# Fitting a minibinder to a bacterial hydrolase

A tyrosine on a helix, with two phenylalanines nearby, marks this site on the target, 4,5-9,10-diseco-3-hydroxy-5,9,17-trioxoandrosta-1(10),2-diene-4-oate hydrolase from Alphaproteobacteria.

Target: MNDTARHETIRSFDGVELTIHRLGAGRPVLLLHGLFSDATMNWMKFGHAQALADAGFEAIMPDLRAHGQSGAPHDPAHYPPDVLMLDALAVVEALGLDQYDLVGFSLGARTAVRAVIGGLRPRRLVLAGMGLEGLAGWNDRAAFFIDAIDRFDSVKHGDPAFYSVAFMKSQKIDRKAARLLLQSVGDTAPKDLAALTMPTLVLCGDEDRDNGSPDALAEALPNASHATVPGTHMGSVTKPHLGRALVDYLKG

Starting 66-residue binder: MSRAWRRVRRFVFRNFDPDVAEEYLDELREEFGEDDDSAPFMDMAVMILYNVLEDRGLDPDAIREL

Backbone model:
Amino acid sequence: MNDTARHETIRSFDGVELTIHRLGAGRPVLLLHGLFSDATMNWMKFGHAQALADAGFEAIMPDLRAHGQSGAPHDPAHYPPDVLMLDALAVVEALGLDQYDLVGFSLGARTAVRAVIGGLRPRRLVLAGMGLEGLAGWNDRAAFFIDAIDRFDSVKHGDPAFYSVAFMKSQKIDRKAARLLLQSVGDTAPKDLAALTMPTLVLCGDEDRDNGSPDALAEALPNASHATVPGTHMGSVTKPHLGRALVDYLKG
Amino acid sequence: MSRAWRRVRRFVFRNFDPDVAEEYLDELREEFGEDDDSAPFMDMAVMILYNVLEDRGLDPDAIREL
């Protein structure tokens, strides 16, 4: 059954094991999930990976370091600067990906941007749930989430971190590992976006400004367009329109 | 009780046995209260309830009714 999900592991550059989920067959699409999520929640549960598989793609979906079924070490040595970018490079090399598309959502979009700056050359790039300010000012986002982890047991309804904490609980996040991961990420200087020369789609929920302006991001990129789907930052993941938009762009 | 919480409550009673539904609604009420009517609440409820349906062997595609 081509539509039955399967998984395997690879070792990243430093020996940490990363779980890779796959669905479908055909041209590879590498999909990077958002913070506190995983491949299952971001790409598979609401039908996005299946939409890609139905369209003739193989959805290749790592669980990011500290997430899902991937390694979540507590040794700070496993969280060098930009570790998620280093992991993305290692995944592409270990799987031998040559002609592929790259999709990232939220933190995964930041990771995709950093990986392209670091040398990946996908055919097409989709940056979902991301805006210019989120890339340029990711340190502020990381600080918000680190504070949420530090106050985890005391966050109550009405706190700006309440839903982030609720999501961490539901996803059973290893908070010590996630804290270390959040310390390893930083800002992307807008001048560095010039490296993203491949056709790029900036794709956001029509109510999603969590990471700033998608329009501004598309304007800052050398070869990008912007599209919307229904929903908020998290709500866009739960609706079928996200997967349909990915198929439309990647096939078209 | 908010409109959003009434939708969640109706969904849970439709998709769970009544005693299980009441127990789970008590847990949700304890964590989230009944007054939140925001999109973030509904988004979170969708993701959490998907996991709950799966864990209990129920059809998680029912979440589309929510």

All structures and binding changes here are computed predictions, not observations. Each step makes substitutions in the baseline, the best binder so far.

## Step 1: F to Y at position 32, F to D at 41, Y to W at 50, E to S at 54

Problem: The original residues touch target F162, A166, Y163, K45 and F46. Which way do these substitutions push predicted binding?

Solution: Sharply downward, with no reliable placement. Losing aromatic packing and a salt bridge may contribute.

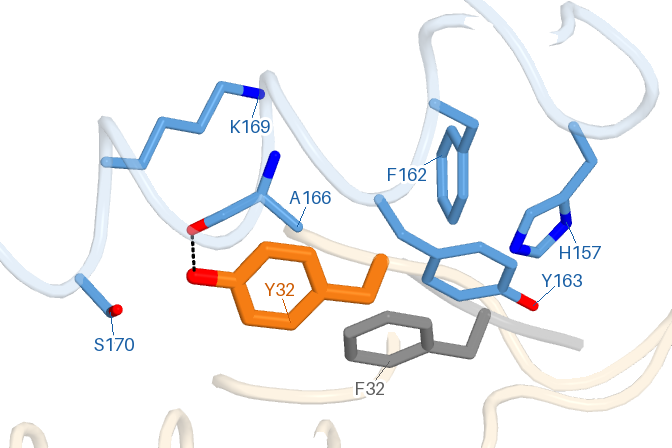
F (gray) to Y (orange) at position 32, near target F162 and A166 (blue). In every panel, a dashed line is a polar contact in that particular model; the text counts only contacts that most of the models share.

## Step 2: D to F at position 36, M to W at 44

Problem: Binder D36 hydrogen-bonds to target H157 and Y163; binder M44 lies against target Y163, A166, F167 and M234. Is affinity gained or lost?

Solution: Predicted affinity is lost, and the pose is uncertain. Missing hydrogen bonds or tryptophan's bulk could be responsible.

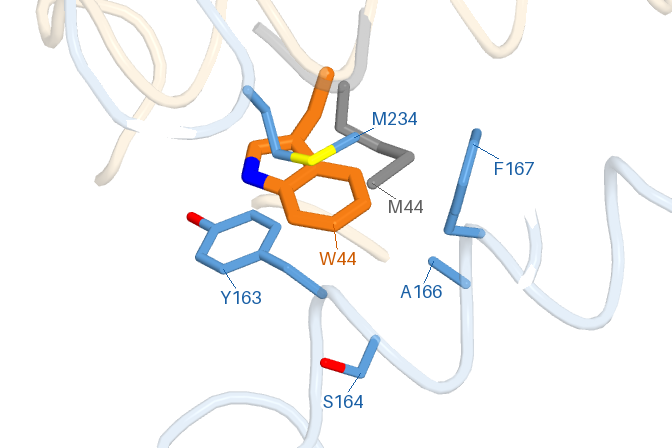
M to W at position 44, near target Y163 and F167.

## Step 3: F to Y at position 32, D to E at 43, Y to L at 50, E to R at 54

Problem: The outgoing residues meet target F162, A166, T232, M234, G235, K45 and F46. Is predicted binding preserved, improved or reduced?

Solution: Greatly reduced, without a dependable pose. Among other possibilities, arginine may repel target K45.

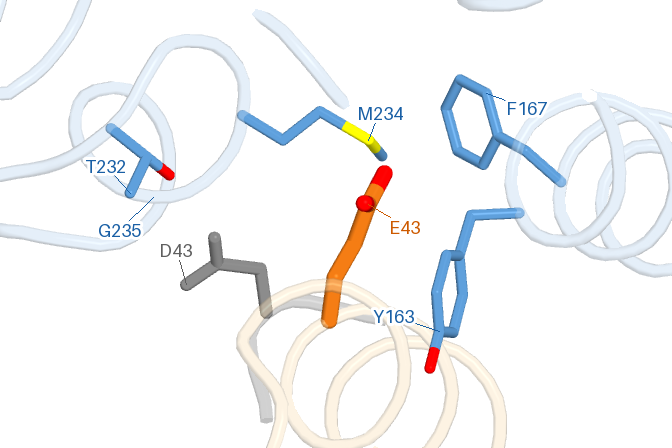
D to E at position 43, overlaid on the earlier pose near target T232 and G235.

## Step 4: P to Q at position 40

Problem: Binder P40, early in helix 3, rests against target Y163. Does glutamine make a better binder?

Solution: Yes, by prediction, and this becomes the baseline. Glutamine touches the same tyrosine, so the gain may reflect a more regular helix.

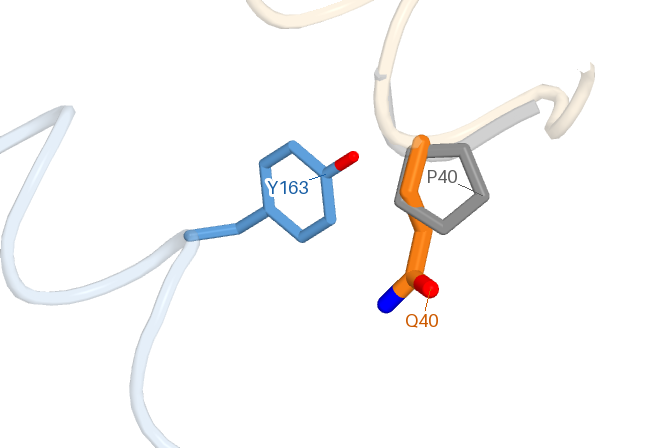
P to Q at position 40, beside target Y163.

## Step 5: D to L at position 43, M to W at 47

Problem: Binder D43 hydrogen-bonds to target T232 and G235; binder M47 nestles among target residues including M41, F167 and M234. Is modelled affinity enhanced?

Solution: No, greatly diminished, with placement unresolved. Leucine cannot supply those bonds, and tryptophan may overfill the hydrophobic patch.

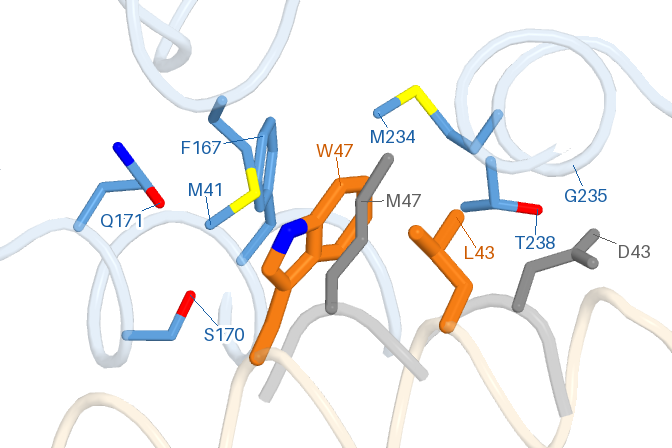
M to W at position 47 and D to L at 43, near target F167 and M234.

## Step 6: D to M at position 36, S to W at 38

Problem: In the binder's loop, D36 hydrogen-bonds to target H157 and Y163, and S38 grazes the latter. Would you expect these substitutions to help engagement?

Solution: No, they are predicted to hinder it severely. No trustworthy pose emerges; the loop may need its small polar groups.

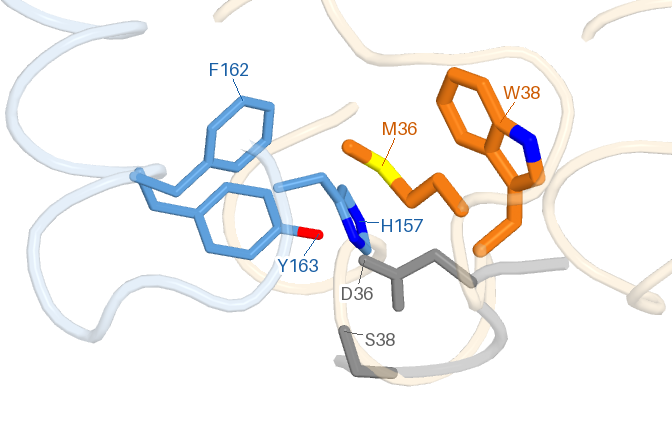
D to M at position 36 and S to W at 38, overlaid on the earlier pose near target H157 and Y163.

## Step 7: V to T at position 46, Y to H at 50

Problem: Binder V46 touches target F46 and T238; binder Y50 meets target K45 and F46. Where does predicted binding go?

Solution: Upward, and both substitutions stay. They keep those contacts, including position 50's hydrogen bond to the target K45 backbone. Links to target K169, S170 and V237 disappear elsewhere, so contacts do not explain the gain.

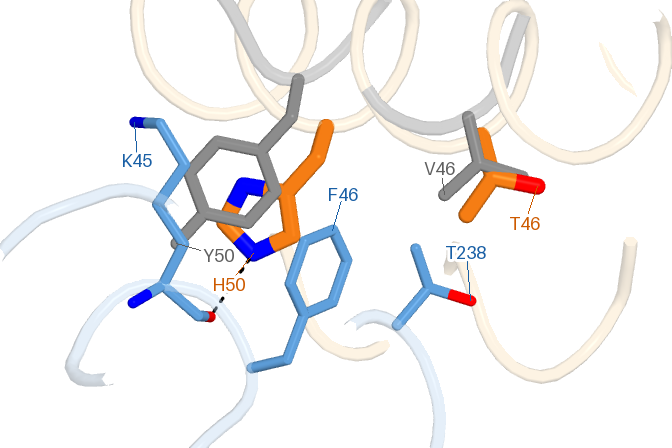
Y to H at position 50 and V to T at 46, near target K45, F46 and T238.

## Step 8: F to S at position 32, S to W at 38, F to I at 41, M to W at 44

Problem: These binder residues gather around target Y163. Does the variant lose or gain affinity?

Solution: It loses much predicted affinity and has no clear pose. Removing rings while adding bulk elsewhere probably spoils the fit.

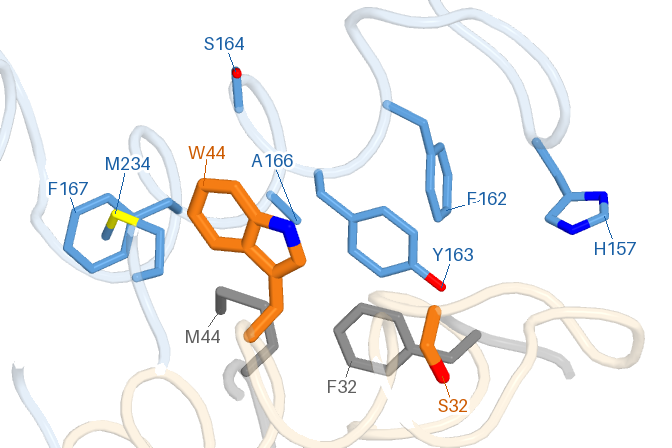
M to W at position 44 and F to S at 32, near target F162 and Y163.

## Step 9: Q to M at position 40, D to L at 43, T to V at 46, I to Y at 48

Problem: Binder Q40, D43 and T46 reach target Y163, T232 and T238 respectively; binder I48 skims target S170. Is predicted binding preserved?

Solution: No, it falls steeply, leaving placement uncertain. Losing binder D43's hydrogen bonds is again a suspect.

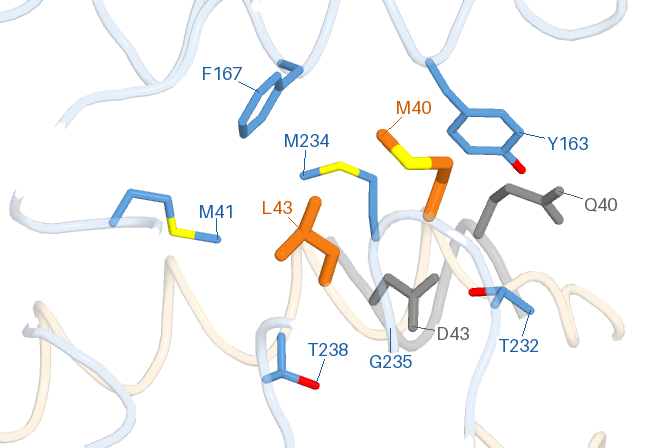
D to L at position 43 and Q to M at 40, near target T232 and Y163.

## Step 10: R to F at position 64

Problem: Binder R64, in helix 4, has no lasting target contact. Does phenylalanine make a better binder?

Solution: No, predicted binding is about the same, so the baseline stands. The ring meets target F46 and P240, and binder I63 reaches target F46, without evident benefit.

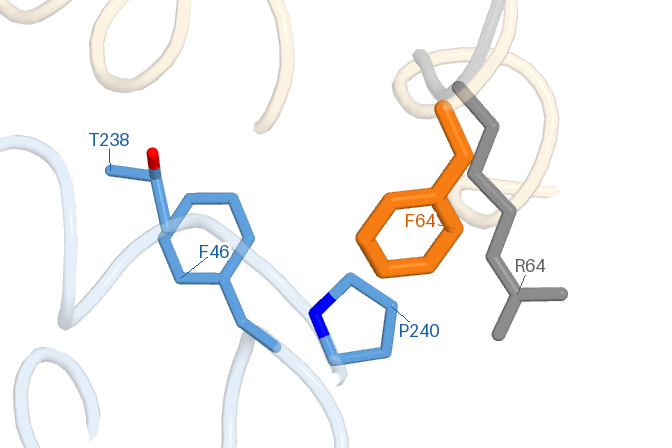
R to F at position 64, near target F46 and P240.

## Step 11: H to F at position 50, E to Y at 54

Problem: Binder H50 hydrogen-bonds to the backbone of target K45, whose charge pairs with binder E54. Is computed affinity enhanced?

Solution: No, much diminished. Both new rings touch that lysine, but losing both polar links probably outweighs those gained elsewhere.

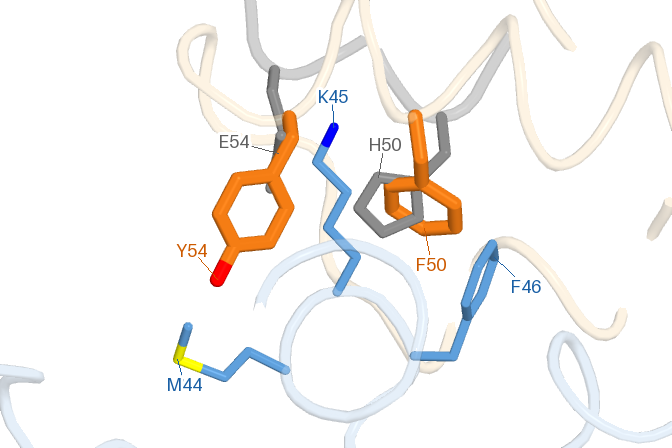
H to F at position 50 and E to Y at 54, near target K45 and F46.

## Step 12: E to L at position 31, A to M at 39

Problem: Binder E31 brushes target F162, A166 and K169; binder A39 brushes target T232. Should these substitutions help engagement?

Solution: No, expect them to hinder it greatly. Leucine makes little contact, methionine meets target E207 and T232, and binder M44 leaves target Y163. Nonpolar groups may suit these polar neighbours poorly.

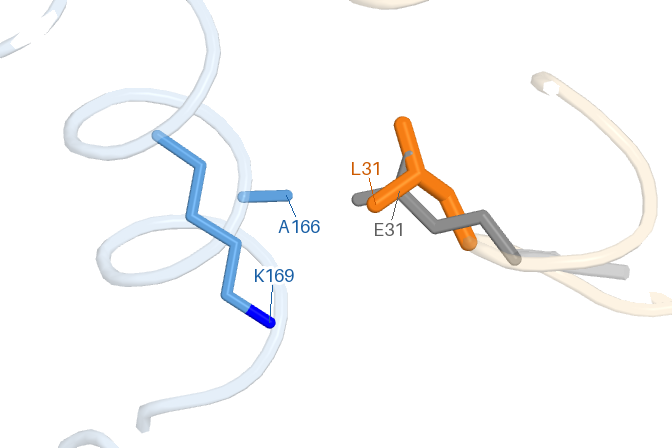
E to L at position 31, near target A166 and K169.

## Step 13: W to F at position 5, M to I at 47

Problem: Binder W5, in helix 1, lacks persistent target contact; binder M47 touches target M41, F167, M234 and T238. Which way does predicted binding move?

Solution: Upward, giving a new baseline. The contacts are unchanged. Less flexible isoleucine might help, but neither substitution is tested alone.

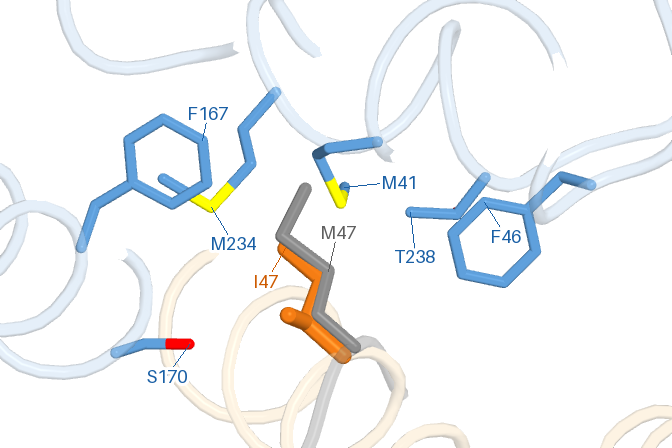
M to I at position 47, near target M41, F167 and M234.

## Step 14: E to H at position 31, F to V at 32, T to M at 46, H to D at 50

Problem: Binder E31 and F32 face target F162 and A166; binder T46 and H50 touch target F46. Is affinity gained or lost?

Solution: Predicted affinity drops heavily. Histidine reaches target K169 and S170, and aspartate pairs with target K45. Reduced packing against target A166 and F46, plus the lost backbone hydrogen bond, may cost more.

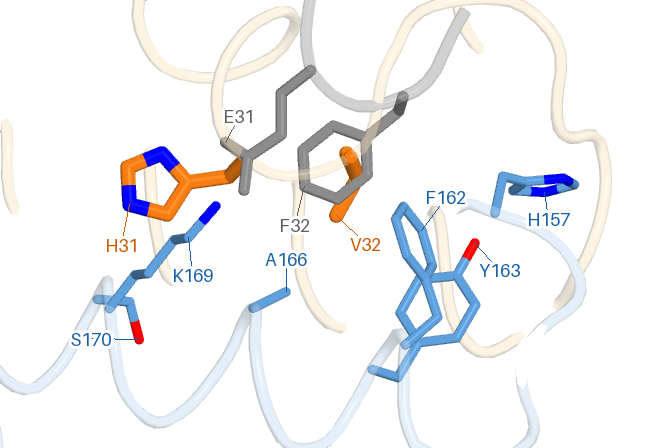
F to V at position 32 and E to H at 31, near target F162 and K169.

## Step 15: E to D at position 31, D to M at 36, Q to I at 40, I to F at 47

Problem: The current residues' target neighbours include K169, H157, Y163 and F167 respectively. Is modelled binding preserved, improved or reduced?

Solution: Strongly reduced, with no convincing pose. Lost loop hydrogen bonds and crowding at binder position 47 are plausible causes.

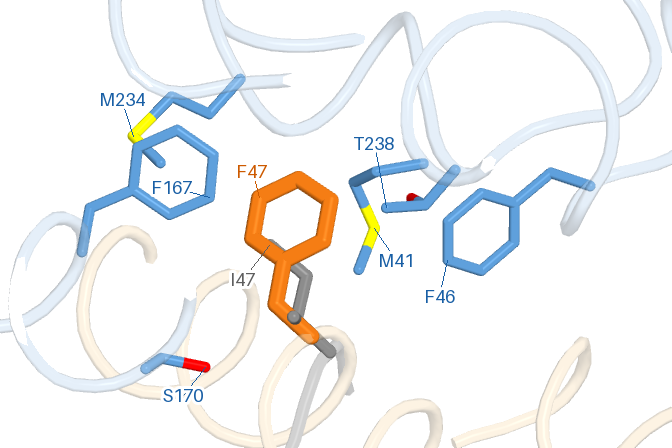
I to F at position 47, near target F167 and M234.

## Step 16: R to E at position 9, E to D at 22

Problem: Neither binder residue, in helices 1 and 2, consistently touches the target. Do these substitutions make a better binder?

Solution: No, predicted binding is similar, and neither is kept. Contacts shift elsewhere, but both positions stay outside the interface, which probably limits their effect.

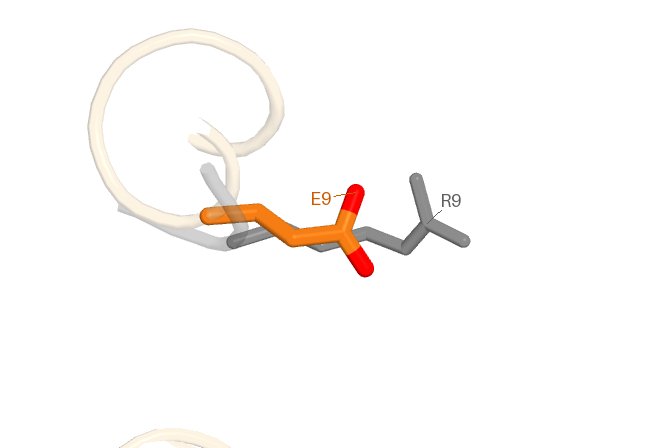
R to E at position 9, with no target residue nearby.

## Step 17: N to M at position 51, V to T at 52, I to V at 63, R to F at 64

Problem: Only binder N51 has a stable contact, a hydrogen bond to target K45. Is predicted affinity enhanced?

Solution: Yes, and all four are kept. Methionine gives up that bond and threonine makes no lasting contact, but binder V63 and F64 cover target F46, the ring also reaching target P240. Since phenylalanine alone is neutral in step 10, the gain probably involves other substitutions.

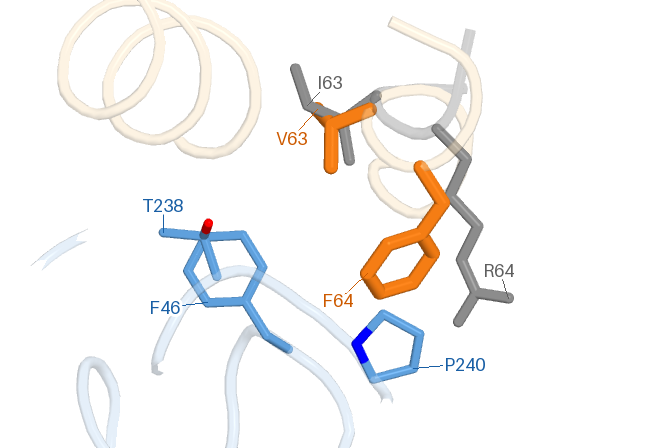
R to F at position 64 and I to V at 63, near target F46 and P240.

## What this target wants

The best design combines steps 4, 7, 13 and 17, with a confidently modelled interface and far better predicted binding than the start.

Final binder: MSRAFRRVRRFVFRNFDPDVAEEYLDELREEFGEDDDSAQFMDMATIILHMTLEDRGLDPDAVFEL

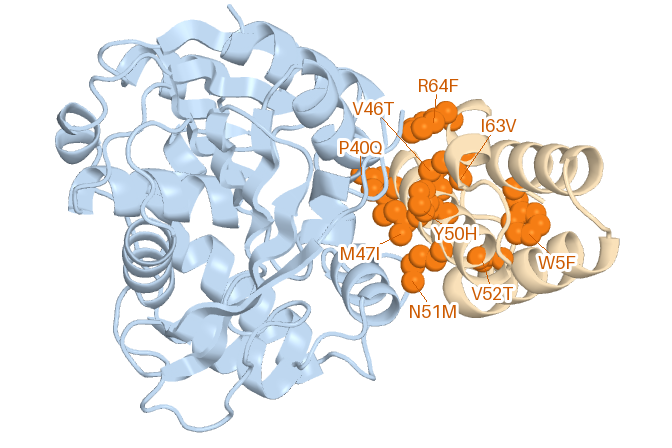
The final complex, with target pale blue, binder pale orange and substituted side chains as orange spheres.

The predictions favor a hydrophobic centre: an aromatic ring at binder position 32 against target F162 and Y163, and medium-sized binder M44 and I47 against target F167 and M234. Nonpolar binder V63 and F64 extend this surface to target F46.

Around it, they favor polar partners: binder D36, S38 and Q40 by target Y163; binder D43 bonding to target T232 and G235; binder H50 and E54 holding target K45; and binder E31 pairing with target K169.

They disfavor variants with bulky aromatics at binder positions 38, 44 or 47, nonpolar residues at 36 or 43, or no acid at 54. These warnings all come from combined substitutions, so each is an inference.